Q: A tryptophan sits on a helix at this site, flanked by leucine, alanine and several loops. What does a minibinder need in order to fit there?

The target is a DUF3846 domain-containing protein from Streptomyces: MSIAMLRAVRVTPDGACRTLMVPQQEGPQRAALRDAVGGEPEHAHYGRIGGDAVCAVVHETGRLDGLPPNWLATAFIAQVRGGPLRYCLYGPVVLFGYDARPGRLTDLGDEDDAVLKTSPSDGAPTALHTRQRTTRFPPPGAPHARPEPHPRKT

The starting binder has 77 residues: MSIDKRELAKMRKFVKTLLKSPDFIEEVEEAAKKDPGDFMEYLIKILKKYVGKGSDNYQYVLSMALILIQILNEASR

In silico complex, binder last:
Amino acid sequence: MSIAMLRAVRVTPDGACRTLMVPQQEGPQRAALRDAVGGEPEHAHYGRIGGDAVCAVVHETGRLDGLPPNWLATAFIAQVRGGPLRYCLYGPVVLFGYDARPGRLTDLGDEDDAVLKTSPSDGAPTALHTRQRTTRFPPPGAPHARPEPHPRKT
Amino acid sequence: MSIDKRELAKMRKFVKTLLKSPDFIEEVEEAAKKDPGDFMEYLIKILKKYVGKGSDNYQYVLSMALILIQILNEASR
Repeated sequence: MSIAMLRAVRVTPDGACRTLMVPQQEGPQRAALRDAVGGEPEHAHYGRIGGDAVCAVVHETGRLDGLPPNWLATAFIAQVRGGPLRYCLYGPVVLFGYDARPGRLTDLGDEDDAVLKTSPSDGAPTALHTRQRTTRFPPPGAPHARPEPHPRKT
Repeated sequence: MSIDKRELAKMRKFVKTLLKSPDFIEEVEEAAKKDPGDFMEYLIKILKKYVGKGSDNYQYVLSMALILIQILNEASR
């Protein structure tokens, strides 16, 4: 009997995306996922109209345990479902495809894999990422010199 | 819907242009100070504002949000 593996992508909060080969057999799969997310795995399924569904596996209590937000995984899932999430994914996230009939994990689709692993070229302003890295708590919400801008077409 | 490489390159160029705008950076930074659970909602709203025409294509805006975060993560390395 050959060892059946699923091809997933593990996204860490720093934005690194790495292929993760995960056993299809339930016991070894759970153990691999537990290791990959750093705790008990929790599955979330996201449908995509006209395309393949996606399953995200996260640490079950990652938010409460203080794991950092995973912005890249959160943005990817928002793209999958066609709308913003009203929550954030926290900590390492393992992404699979999902076949709702029969309710089974699959390899992450090749297009999704490629989108996640696309390495943007350099040149981004450093000021924004520096502030994003240091912001850990809700800010005071102070207004700035540029309040909500007036529409230019008036 | 598949994303061709030429369209992806146009989106990346546009995002890089936005990152040169002090107003855009300030709006993103203010969104990042709020509850992490709300960040994507605010980011999409900001991007729709700067995209203007074509912003009713939610998939396009969501792809731009993904590209923005990829660029920001890479720049922080």

A: Every structure and outcome here comes from computation, not from experiment. Each mutant is compared with the template, meaning the best design so far, and substitutions are always in the binder.

Q: Binder I25, in helix 2, rests against target L128. What does I25W do?

A: Predicted affinity is about the same. The tryptophan keeps that contact and reaches target R131, but the wider footprint brings no evident benefit.

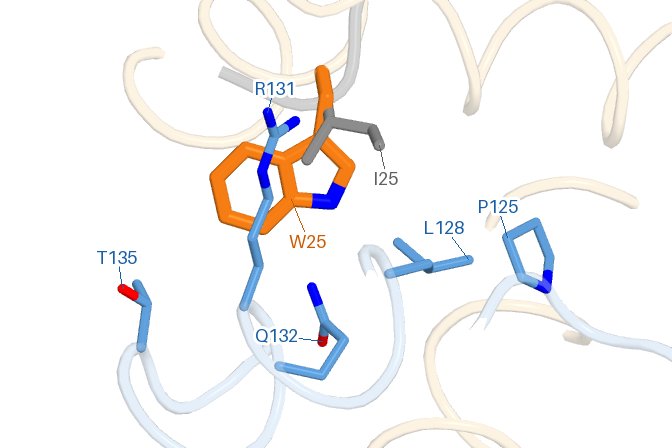
I25W near target L128 and R131, with the old side chain gray, the new one orange and target residues blue. Dashes in these pictures mark polar contacts in a single prediction; the text follows the consensus of the predictions, so the two can differ.

Q: In helix 4, L66 nestles among target L72, A75 and F76. What about L66K?

A: It is predicted to weaken binding severely. No reliable binding arrangement emerges, probably because burying a charged amine in this nonpolar patch is costly.

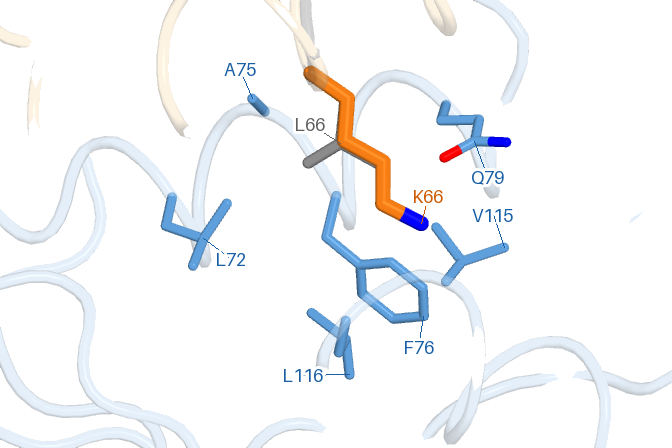
L66K laid onto the earlier pose, near target L72, A75 and F76.

Q: G37, in helix 3, shares a backbone hydrogen bond with target Y87. How does G37M fare?

A: It is predicted to be tolerated, with no gain. Methionine lies against target R63, Y87, C88 and Y90, perhaps just making up for the missing backbone bond.

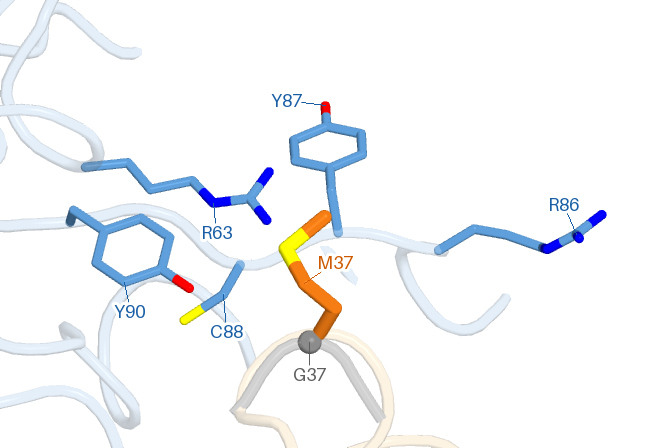
G37M near target R63, Y87 and Y90, with the old binder laid onto the new pose.

Q: R12, in helix 1, leans on target P120. What follows from R12D?

A: A predicted loss. Aspartate only grazes target S121, the binder shifts, and its I25 leaves target L128. Arginine's long chain may offer the proline a surface that aspartate cannot.

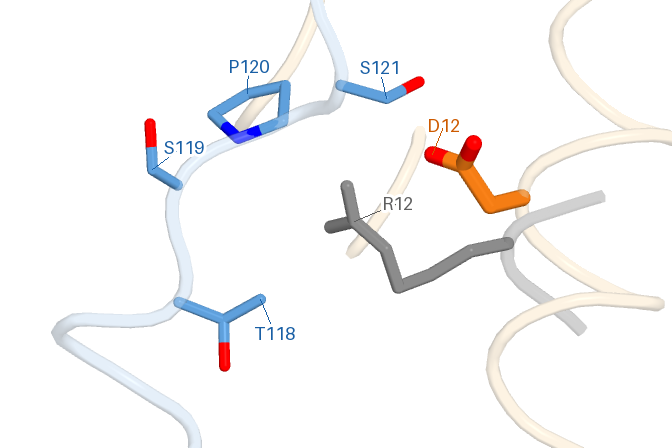
R12D beside target P120 and S121.

Q: The binder's own L72, in helix 4, brushes target H129 and Q132. And with L72F?

A: Predicted binding hardly changes. The ring meets target F137 while binder I25 loses target L128, possibly an even trade.

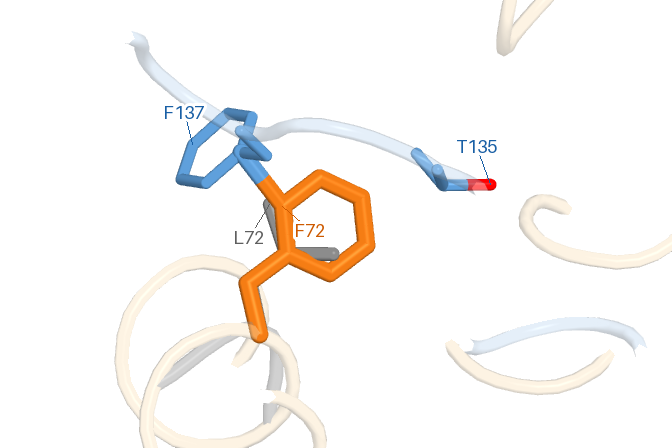
L72F near target T135 and F137, with the old binder laid onto the new pose.

Q: K33, in helix 2, just reaches target T135. What does K33P do?

A: It is predicted to diminish binding. Proline finds no lasting partner, and contacts gained elsewhere don't explain the loss. Lacking a backbone NH, it may disturb the helix.

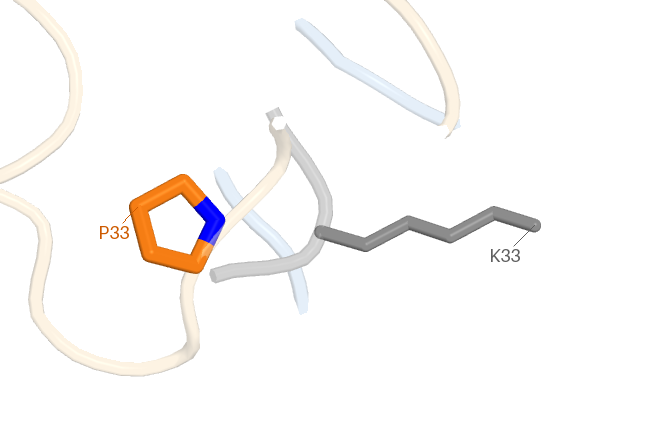
K33P with the old binder laid onto the new pose and no target residue close enough to draw.

Q: Back at G37, with its backbone bond to target Y87, what about G37D?

A: Predicted affinity is higher, and this becomes the template. Aspartate forms a salt bridge with target R63, hydrogen-bonds to Y90 and the C88 backbone, and touches Y87. Methionine reaches the same residues without benefit, so matching their charge and hydrogen-bond donors seems to matter more than filling space.

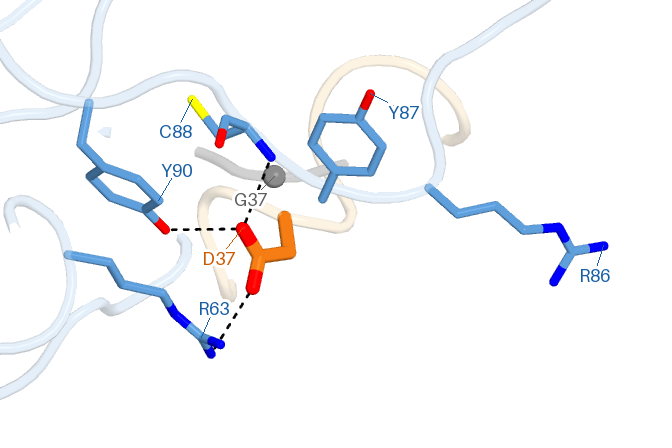
G37D among target R63, Y87, C88 and Y90.

Q: K20, in helix 1, has no stable contact with the target. How does K20Q compare?

A: It is predicted to be neutral. The binder shifts, but glutamine finds no partner either.

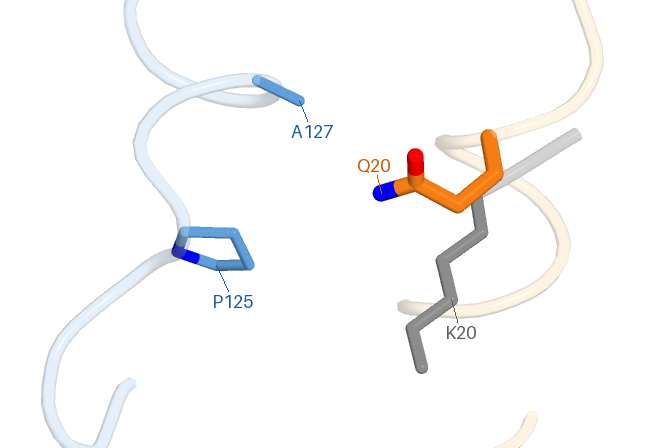
K20Q near target P125 and A127.

Q: I69, in helix 4, sits against target W71 and L72. What happens with I69M?

A: Predicted affinity is lower. Methionine keeps both contacts and adds target A75, while the binder changes position. A longer, more flexible chain may fit here less well than a compact, branched one.

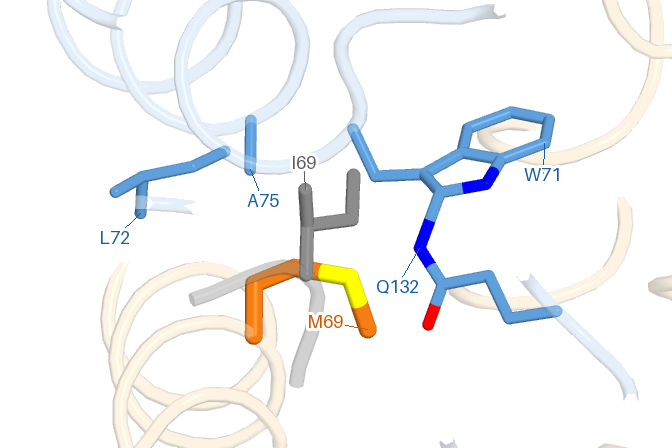
I69M against target W71, L72 and A75.

Q: In this template, binder L72 touches target F137. What does L72M bring?

A: No real predicted change. Methionine holds no steady contact and the binder resettles, suggesting that the leucine's contact contributes little.

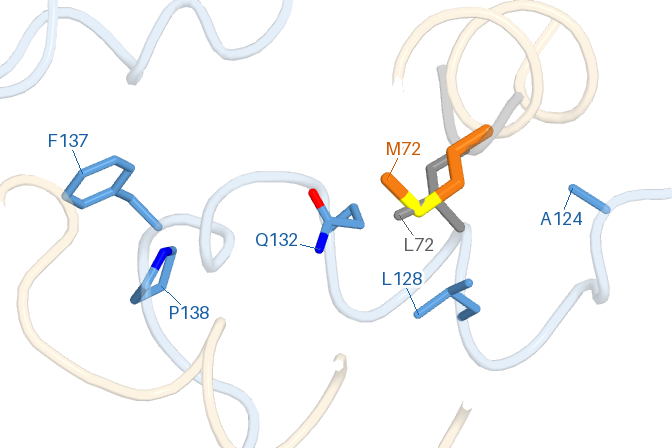
L72M near target L128, Q132 and F137.

Q: Next along helix 4, N73 lies against target G15. And N73L?

A: It is predicted to strengthen binding, and joins G37D in the template. Leucine covers target D14 as well as G15, though binder M40 loses target T74. A nonpolar chain may be cheaper to bury against this loop than an unpaired amide, and leucine also favors helices more than asparagine does.

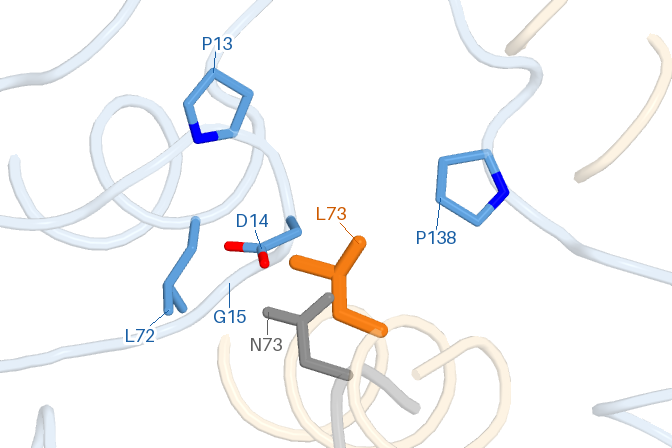
N73L beside target D14, G15 and P138.

Q: Binder K33 now has no lasting target contact. What about K33Y?

A: Predicted affinity stays level. Tyrosine also goes unpartnered, and binder L19 slips off target L128. That fits the idea that proline's problem here lies in the backbone.

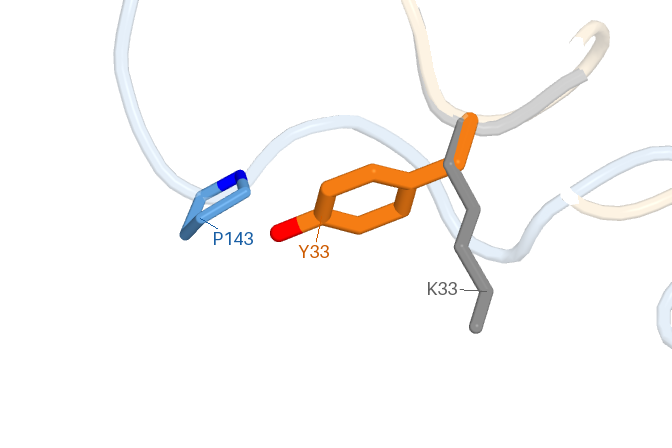
K33Y near target P143.

Q: Binder M40 touches target A75. Binder Q70 meets target L72 and P120 and hydrogen-bonds to the V115 backbone, while binder L72 touches target Q132 and F137. How does M40T+Q70V+L72F fare?

A: It brings a large predicted loss. The binder shifts, with T40 meeting target T74, A78 and P84 and bonding to the L85 backbone. Binder V70 keeps its neighbors but loses the hydrogen bond, and F72 has no steady partner. The lost bond is a plausible cause, but no mutant isolates it.

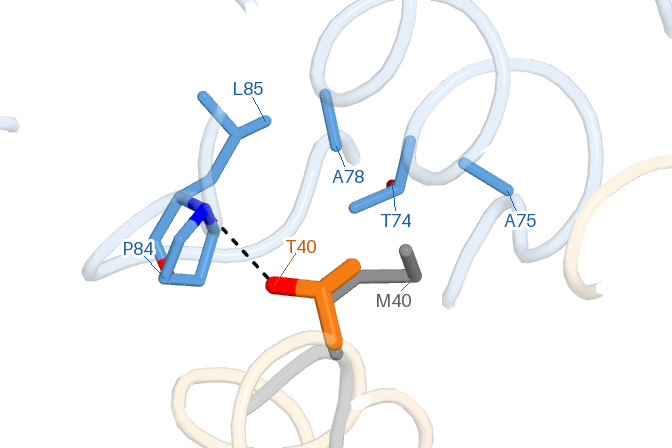
M40T near target T74, P84 and L85, with the old binder laid onto the new pose.

Q: Q59, in a binder loop, hydrogen-bonds to the backbone of target Q79. What does Q59K do?

A: The substitution is predicted to be tolerated, without improvement. That bond disappears, as does the contact of binder Y58 with target G82, so both appear dispensable.

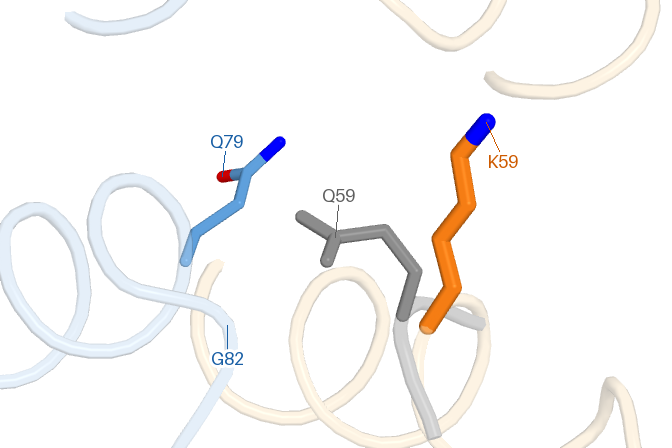
Q59K near target Q79 and G82.

Q: The template retains that Q59 bond, its R12 skims target T118 and P120, and its L72 meets target Q132 and F137. What of R12Y+Q59Y+L72F?

A: Predicted affinity is far lower, and there is no trustworthy arrangement to read contacts from. Three aromatic rings may be too much bulk together. L72F alone is neutral on an earlier template, which casts suspicion on the tyrosines without singling out either.

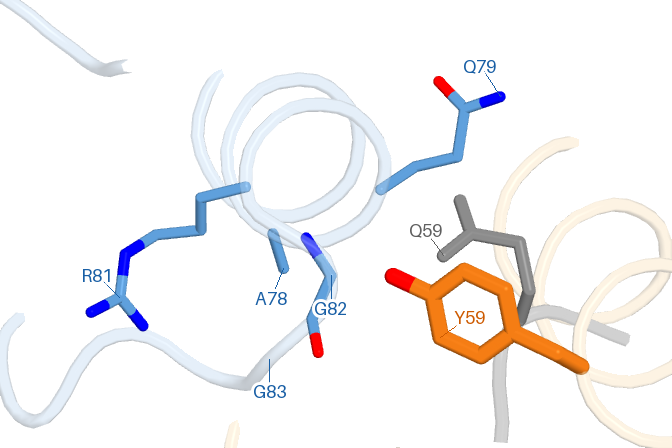
Q59Y laid onto the earlier pose, near target Q79, R81 and G82.

Q: Binder K16 bonds to the backbone of target P120, binder P36 touches target P69 and W71, and D37 has its polar network around target R63. What about K16Q+P36A+D37S?

A: The combination is predicted to be damaging. Binder Q16 keeps its bond and A36 still meets target W71, but S37 only brushes target L85 through C88. Losing aspartate's salt bridge and hydrogen bonds is the likeliest reason, though the other substitutions may contribute.

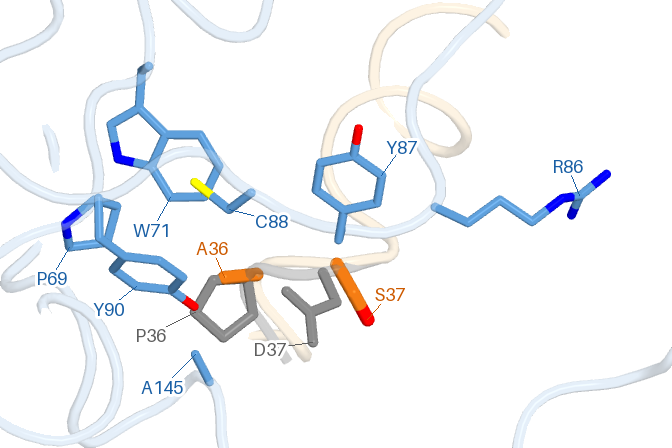
D37S and P36A near target W71, Y87, C88 and Y90.

Q: Binder M40 touches target A75, binder L62 lies along target A78, Q79, G82 and G83, and binder I69 meets target W71 and L72. How does M40V+L62E+I69V compare?

A: It is predicted to boost binding, and all three enter the template. V40 contacts target W71, T74 and A75. E62 keeps leucine's neighbors and adds a hydrogen bond to the target G83 backbone, while V69 retains both partners. Binder P36 trades packing against target W71 for a backbone hydrogen bond to it, and binder D37 lets go of target Y87 and C88. Smaller valines may seat the helices better, and the new bonds may help, but the credit belongs to the set.

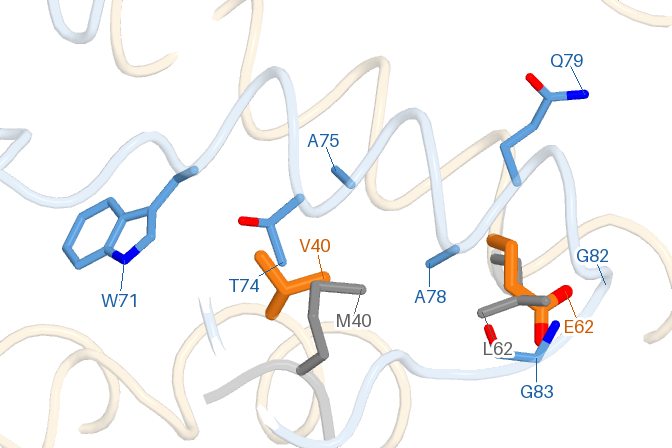
L62E and M40V along target W71, A75, Q79 and G83.

Q: Binder M1 shares a backbone hydrogen bond with target I49. And M1S?

A: Predicted binding is essentially unchanged. Serine touches target E111 instead, and contacts with target P84 and F137 lapse elsewhere. This end of the chain is probably too mobile to matter much.

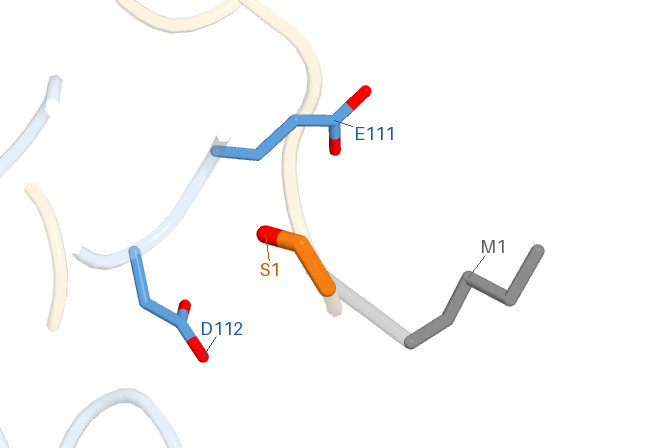
M1S near target E111 and D112, with the old binder laid onto the new pose.

Q: Binder L8 grazes target V115, binder V69 rests on target W71 and L72, and binder E74 hydrogen-bonds to target S119 and S121. What does L8V+V69A+E74D do?

A: It is predicted to weaken binding. V8 has no steady contact, A69 loses target W71, and D74 touches target P120 and S121 without the hydrogen bonds. A new salt bridge from binder K16 to target D122 does not make up the difference. The shortened chains probably fall short of their partners, though their effects cannot be separated.

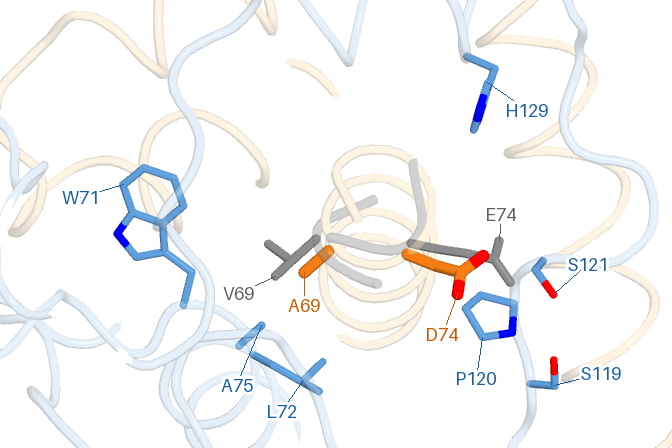
E74D and V69A near target W71, L72, S119 and S121.

Q: Which design comes out best overall?

A: The one carrying G37D+M40V+L62E+I69V+N73L. Its predicted affinity is far higher than the starting binder's, and its interface is modelled with confidence.

Its sequence is: MSIDKRELAKMRKFVKTLLKSPDFIEEVEEAAKKDPDDFVEYLIKILKKYVGKGSDNYQYVESMALILVQILLEASR

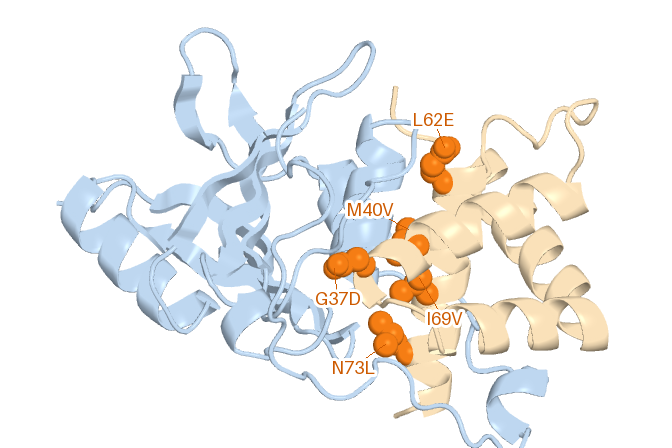
The final complex, with the target pale blue, the binder pale orange and side chains that differ from the start as orange spheres.

Q: So what does this target want from a binder?

A: The predictions favor a nonpolar core, with binder F39, V40, L66 and V69 covering target W71, L72, A75 and F76. Position 66 should stay hydrophobic. Position 69 seems to suit a compact, branched chain, since methionine is a predicted loss and alanine is part of another. The valines at 40 and 69 are supported only together with E62, which bonds to the target G83 backbone.

Around that core, they favor aspartate at 37, facing target R63 and Y90, and leucine at 73, against the loop bearing target D14. Binder Q70 and E74 look worth keeping for their hydrogen bonds to target V115, S119 and S121, although that evidence comes from combined substitutions.

They disfavor lysine at binder position 66, aspartate at 12, proline at 33, and aromatic rings at 12, 59 and 72 together. The single substitutions at 1, 20, 25, 59 and 72 change little. Extra contact alone brings no dependable predicted gain; a side chain's size and chemistry need to suit the surface it faces.